Student: The target is the addiction module toxin RelE from Actinomycetes: MHIALRSVSLYAIEIEPEIQLWLESLSERDYVKVEALADLLAEQAETLGEPYSKHLGGKLRELRLSLPHRQVRITYWLAPGRRAVLLTVFPKTRRKETGQIERAHRAQAECESRHTAASNTYDRIWKD

The starting nanobody, numbered sequentially along its chain, is: EVQLVESGGGLVQAGGSLRLSCVASGIGSGINFMAWYRQPPGNERDWVATIRRRRTKYADSVKGRFTVSRDNAKNTLYLQMNSLEPEDTATYYCWDPAGLIWGQGTLVTVSS

Predicted structure:
Amino acid sequence: MHIALRSVSLYAIEIEPEIQLWLESLSERDYVKVEALADLLAEQAETLGEPYSKHLGGKLRELRLSLPHRQVRITYWLAPGRRAVLLTVFPKTRRKETGQIERAHRAQAECESRHTAASNTYDRIWKD
Amino acid sequence: EVQLVESGGGLVQAGGSLRLSCVASGIGSGINFMAWYRQPPGNERDWVATIRRRRTKYADSVKGRFTVSRDNAKNTLYLQMNSLEPEDTATYYCWDPAGLIWGQGTLVTVSS
């Protein structure tokens, strides 16, 4: 007899200050797109793959998002305790984004060494 | 073709003050939402301060010592740094979250 796991706990989505500031800068329409992708990440976690996510080496991964005027990458890692921590955000404007990926690796390593929760508050009170 | 250019960095003794500038060009709607980050030698960029319209926020390590302001007529963001400590030594960057644009940075060195 197979037991179906109908109530797998969602991952908590945590965000670093860079991500929080970026989210606060978005239009309401674009924010909803990011929120939908984050919800998908929370639900699928380790199983989230292309076209939504890609491994970047080590513990680092990236979310892939198309906004009306640009392609965006959001780097993240899956931390202990069912947490997905969003680290850095950048526009995909080049075939290789070596500097952005290196920066994201350092952010992941720093986040892991701190063992502290990142902020996960979305504050839209500054939006028009 | 948005560019952010920081300036005002240099060598200063502990307890001293510096004012950094970040001049924005190519931003159509001005500099209403901007941030300062800093990168100590050999470390990651750390958030320092944010200004959004008339609201400002600061990292705990700089509260009471640093003040962010802006001059919209000049499209310039400022960071006034007082009571500087050696731990404030870093390359300072301004960041446009909406445009995802970083400046090139200005080095601040605080000697004891």

All structures and binding outcomes here are computed, not measured.

True or false: binder substitutions I31->T and K57->E together would favor binding over the starting design.

Tutor: True, as predicted, so this becomes the current lead. Neither position, in CDR1 and CDR2 respectively, holds a steady target contact before or after. The binder's G99 gains a backbone hydrogen bond to target R70, but neither substitution can be credited alone.

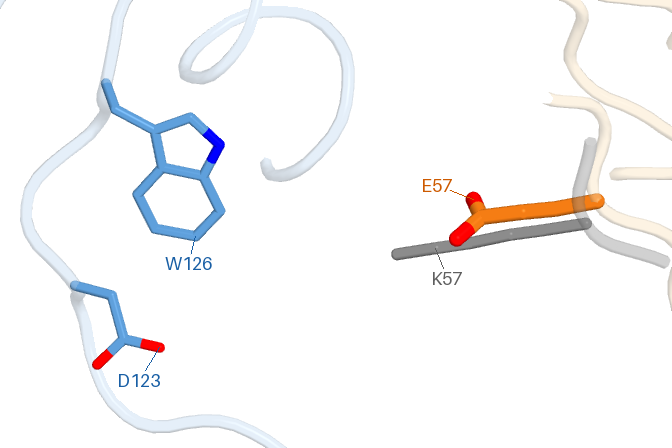
K57->E with target D123 and W126; close-ups show old side chains in gray, new ones in orange and target residues in blue. Dashes in these pictures mark polar contacts in a single prediction; the text follows the consensus of the predictions, so the two can differ.

Student: Claim: the R52->K, T56->L, A98->S variant binds better than the current lead. Agree or disagree?

Tutor: Disagree; it's predicted to be about equal, so the lead stays. In CDR2, K52 only grazes target E24, where R52 forms a salt bridge, and position 56 stays clear of the target. In CDR3, S98 makes a backbone hydrogen bond to target R70, which A98 only brushes. Loss and gain may cancel.

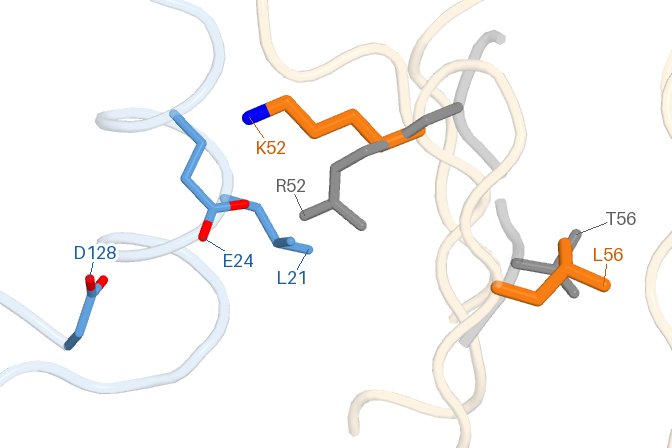
R52->K and T56->L with target L21, E24 and D128.

Student: Are F33->V and P97->I together enhancing, neutral or detrimental for affinity?

Tutor: Strongly detrimental in the prediction, and both are dropped. F33 in CDR1 lies against target L21, E24 and S25, while P97 in CDR3 also meets L21. The variant has no reliable modelled placement. Valine may cover too little of that helix, or the loop may need proline's rigidity.

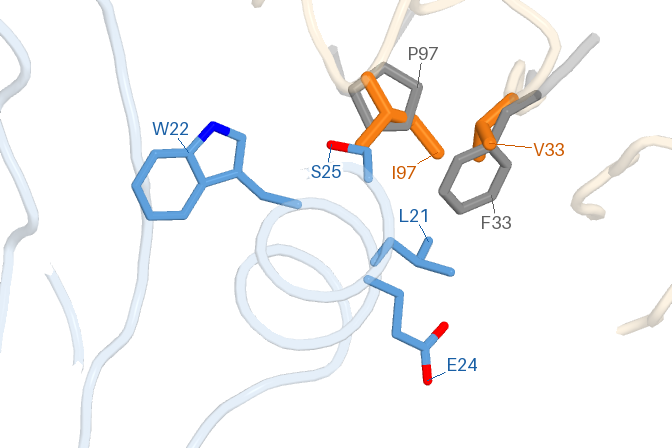
P97->I and F33->V with target L21, W22, E24 and S25.

Student: Is the interaction likely to be reinforced by A35->P, T50->D and G99->S?

Tutor: No, it's predicted to be undermined, so the lead stands. P35 sits more firmly on target L21 than alanine does, but D50 nearly loses threonine's contact there. S99 lacks glycine's backbone hydrogen bond to target R70, and the binder's F33 leaves target E24 and S25. A charge beside hydrophobic L21 is one possible cost.

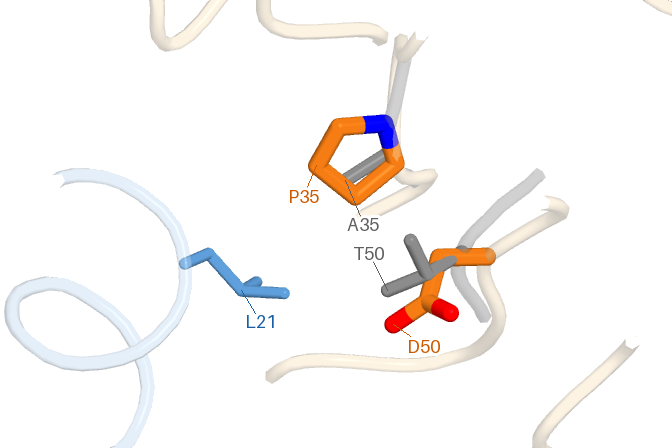
A35->P and T50->D with target L21.

Student: Is the S29->A, T50->N, R52->K variant a tighter or looser binder?

Tutor: Tighter, by prediction, and it becomes the lead. Position 29 in CDR1 has no steady contact either way. Uncharged N50 rests on target L21 as threonine does, and K52 trades the salt bridge with target E24 for a hydrogen bond to its backbone. That salt bridge seems dispensable, though the gain's source is unclear.

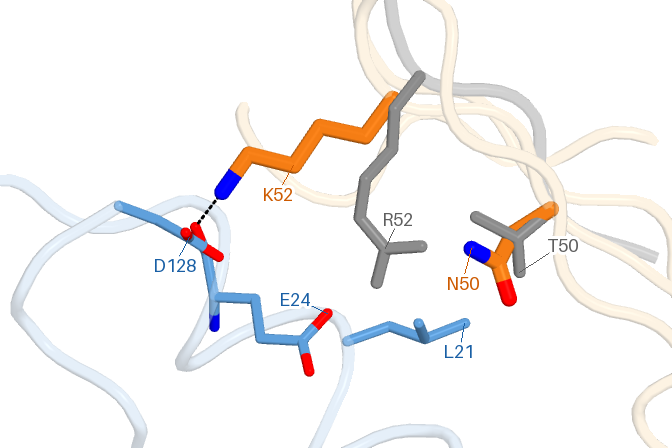
R52->K and T50->N with target L21, E24 and D128.

Student: True or false: P97->L with A98->L would favor binding.

Tutor: False; the pair is predicted to disfavor it greatly and is discarded. In the lead, P97 touches target L21 and A98's backbone hydrogen-bonds to target R70. The variant finds no convincing pose, perhaps because two leucines crowd or reshape CDR3.

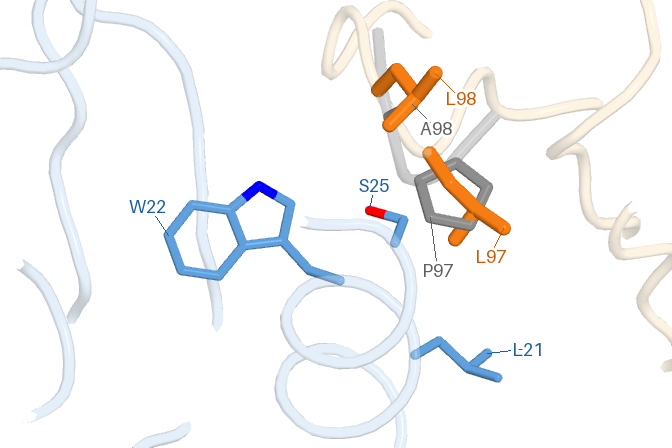
P97->L and A98->L with target L21, W22 and S25.

Student: Claim: L100->Y makes a better binder. Agree?

Tutor: Disagree; predicted binding is far worse, so leucine stays. This CDR3 residue nestles among target W22, V89, F90 and P91, a hydrophobic patch. With tyrosine the complex can't be modelled confidently, suggesting that a larger ring with a hydroxyl fits poorly.

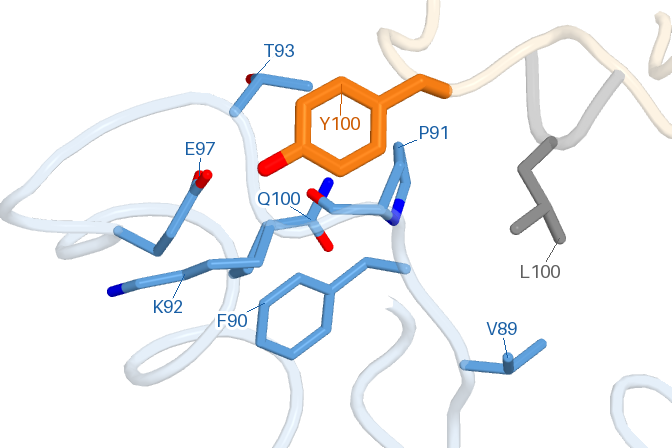
L100->Y, overlaid on the lead's pose, with target V89, F90, P91 and neighbors.

Student: How would you classify F33->Y with P97->Y?

Tutor: As heavily detrimental to computed affinity; neither is kept. Both original residues press on target L21, and the variant has no dependable pose. Every step replacing P97 so far fares badly, though always with a second substitution.

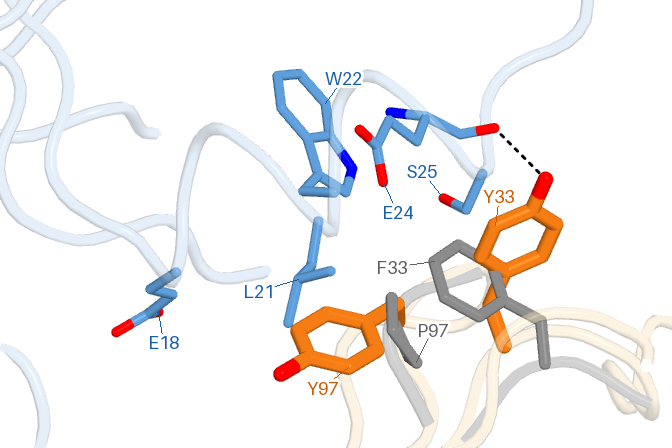
F33->Y and P97->Y with target E18, L21, W22, E24 and S25.

Student: Are F33->Y and G99->V likely to reinforce the interaction?

Tutor: No, they're expected to undermine it badly, and the lead holds. Y33 keeps phenylalanine's contacts and adds a hydrogen bond to target E24, while V99, like glycine here, just skims target R70. The binder's P97 and L100 gain contacts, but its W47 loses target P17. These shifts don't explain so large a drop; valine may strain a loop that needs glycine.

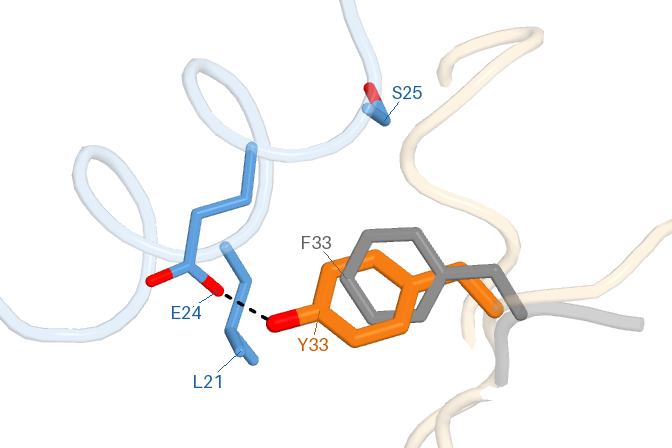
F33->Y with target L21, E24 and S25.

Student: Tighter or looser with L100->S?

Tutor: Much looser, in the prediction, so it's set aside. No trustworthy pose emerges. Small, polar serine probably can't replace leucine's hydrophobic contact with target W22, V89, F90 and P91.

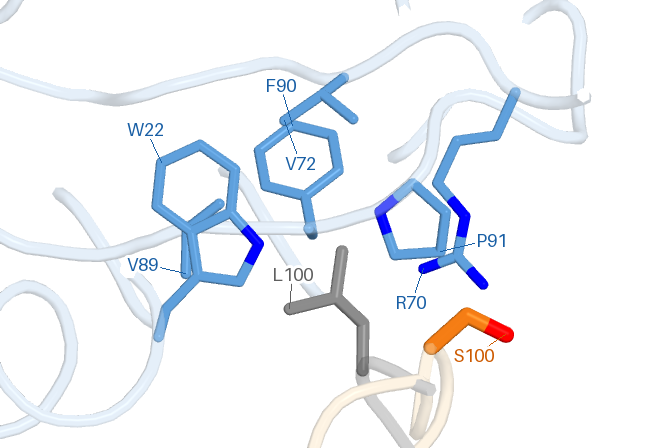
L100->S, overlaid on the lead's pose, with target W22, V89, F90, P91 and neighbors.

Student: True or false: R53->G would favor binding.

Tutor: True, computationally, and it joins the lead. Neither residue at this CDR2 position touches the target steadily, so contacts offer no explanation. Less positive charge or a freer loop might help.

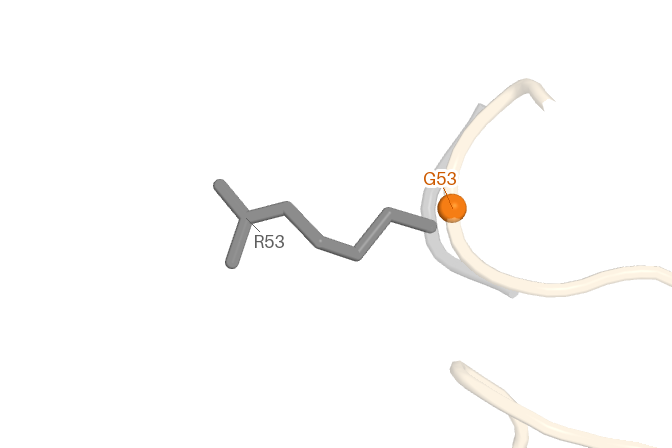
R53->G, with no target residue near enough to draw.

Student: Claim: G30->S with R54->S improves on the current lead. Agree?

Tutor: Agree, it's predicted to bind better, and both carry forward. Neither position has a steady contact before or after, and the binder's L100 even loses one with target R70. Another CDR2 arginine is gone, but its share of the gain can't be separated.

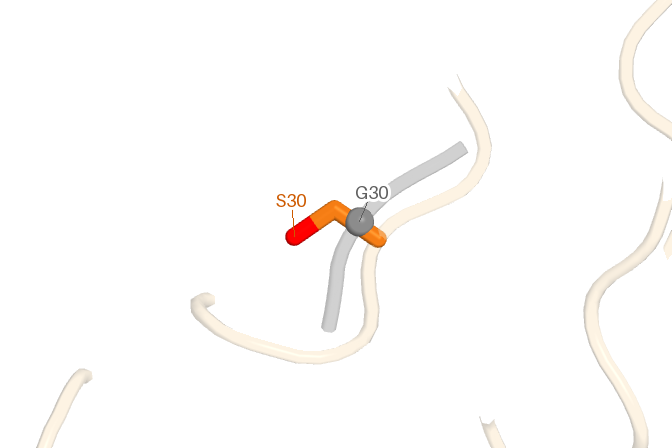
G30->S, with no target residue near enough to draw.

Student: Is L100->W enhancing, neutral or detrimental?

Tutor: Severely detrimental, as modelled, so leucine remains. The variant can't be placed with confidence. Tryptophan is hydrophobic, so the patch at target W22, V89, F90 and P91 seems to require the right size and shape too.

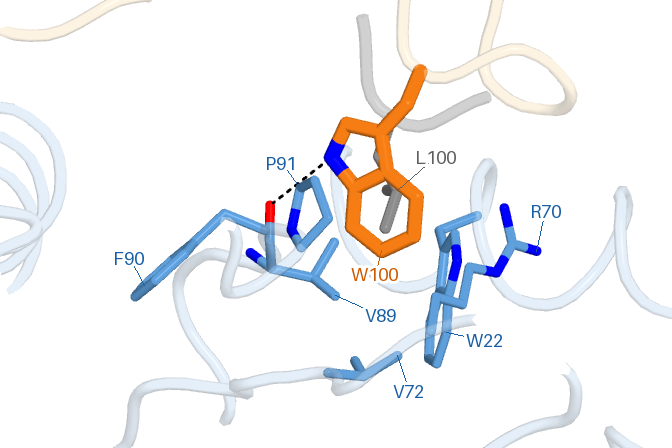
L100->W with target W22, R70, V72, V89, F90 and P91.

Student: Would F33->Y with L100->T reinforce the interaction?

Tutor: No, the prediction is much weaker, and both are dropped. They alter the contacts with the target's L21 helix and its hydrophobic patch at once, leaving no credible pose. Short, polar threonine may fall short as serine does, though Y33 could contribute.

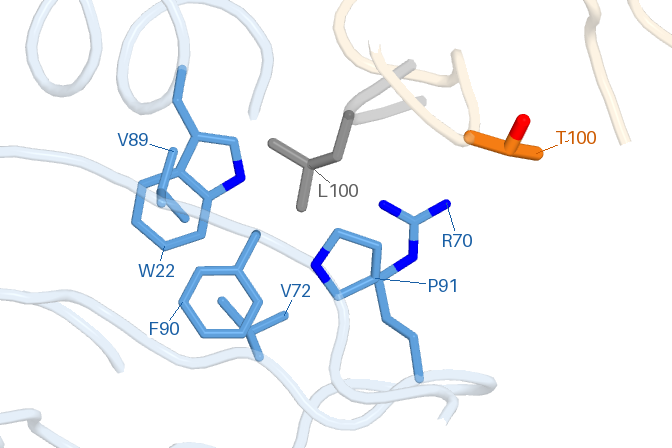
L100->T, overlaid on the lead's pose, with target W22, V89, F90, P91 and neighbors.

Student: Is the E57->D variant tighter or looser?

Tutor: Neither; predicted affinity roughly matches the lead, which keeps glutamate. Neither acid contacts the target steadily. The binder's R55 gains a salt bridge to target E24, while its R45 and W102 come away from target R103, possibly an even trade.

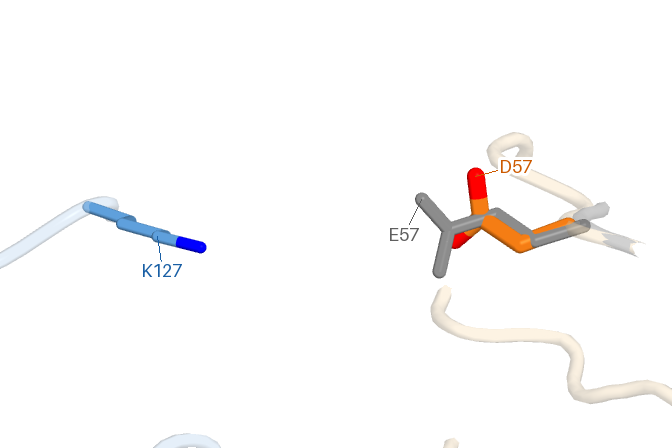
E57->D with target K127.

Student: True or false: N50->L would favor binding.

Tutor: False; it's predicted to disfavor binding, so asparagine stays. Both residues lie against target L21. The binder's R55 gains a salt bridge to target E24 and L100 reaches target R70, while W102 loses target R103. The cause is unclear, but hydrophobicity alone seems insufficient here.

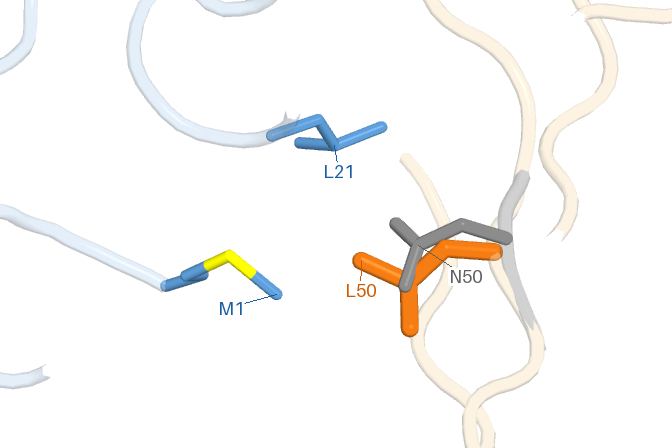
N50->L with target M1 and L21.

Student: Claim: A35->S gives a better binder. Agree?

Tutor: Disagree; it's predicted to bind worse and isn't kept. Both residues make only glancing contact with target L21, so contacts don't explain it. A hydroxyl may be unwelcome beside that leucine.

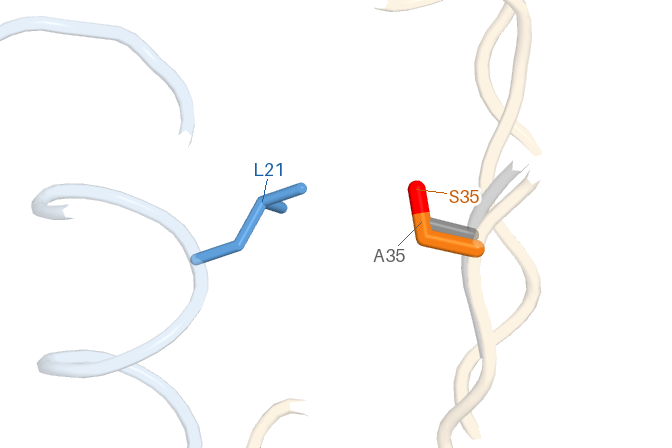
A35->S with target L21.

Student: Which design is best overall?

Tutor: The one carrying S29->A, G30->S, I31->T, T50->N, R52->K, R53->G, R54->S and K57->E. It has a confidently modelled interface and is predicted to bind far better than the start: EVQLVESGGGLVQAGGSLRLSCVASGIGASTNFMAWYRQPPGNERDWVANIKGSRTEYADSVKGRFTVSRDNAKNTLYLQMNSLEPEDTATYYCWDPAGLIWGQGTLVTVSS

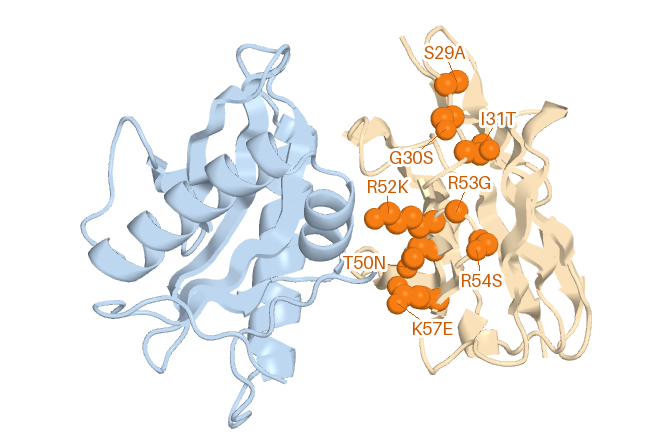
The final complex, with the target pale blue, the binder pale orange and side chains that differ from the start as orange spheres.

Student: What does this target want from a binder?

Tutor: The predictions favor a preserved hydrophobic core. Target L21 is surrounded by the binder's F33, Y37, N50, W95 and P97, and the patch at target W22, V89, F90 and P91 takes the binder's L100. Backbone hydrogen bonds tie binder Y37 to target E18, K52 to target E24, and A98 to target R70. Framework residues W47, E44, R45 and W102 extend the contact, though no step tests them.

They favor leucine at 100 over aromatic or small polar residues, alanine over serine at 35, and asparagine over leucine at 50. F33, P97 and G99 are best retained, although they are only ever replaced alongside other substitutions. An added hydrogen bond or salt bridge doesn't ensure improvement. The predicted gains come from CDR1 and CDR2, mostly at positions without steady target contact, and often accompany the removal of positive charge from CDR2.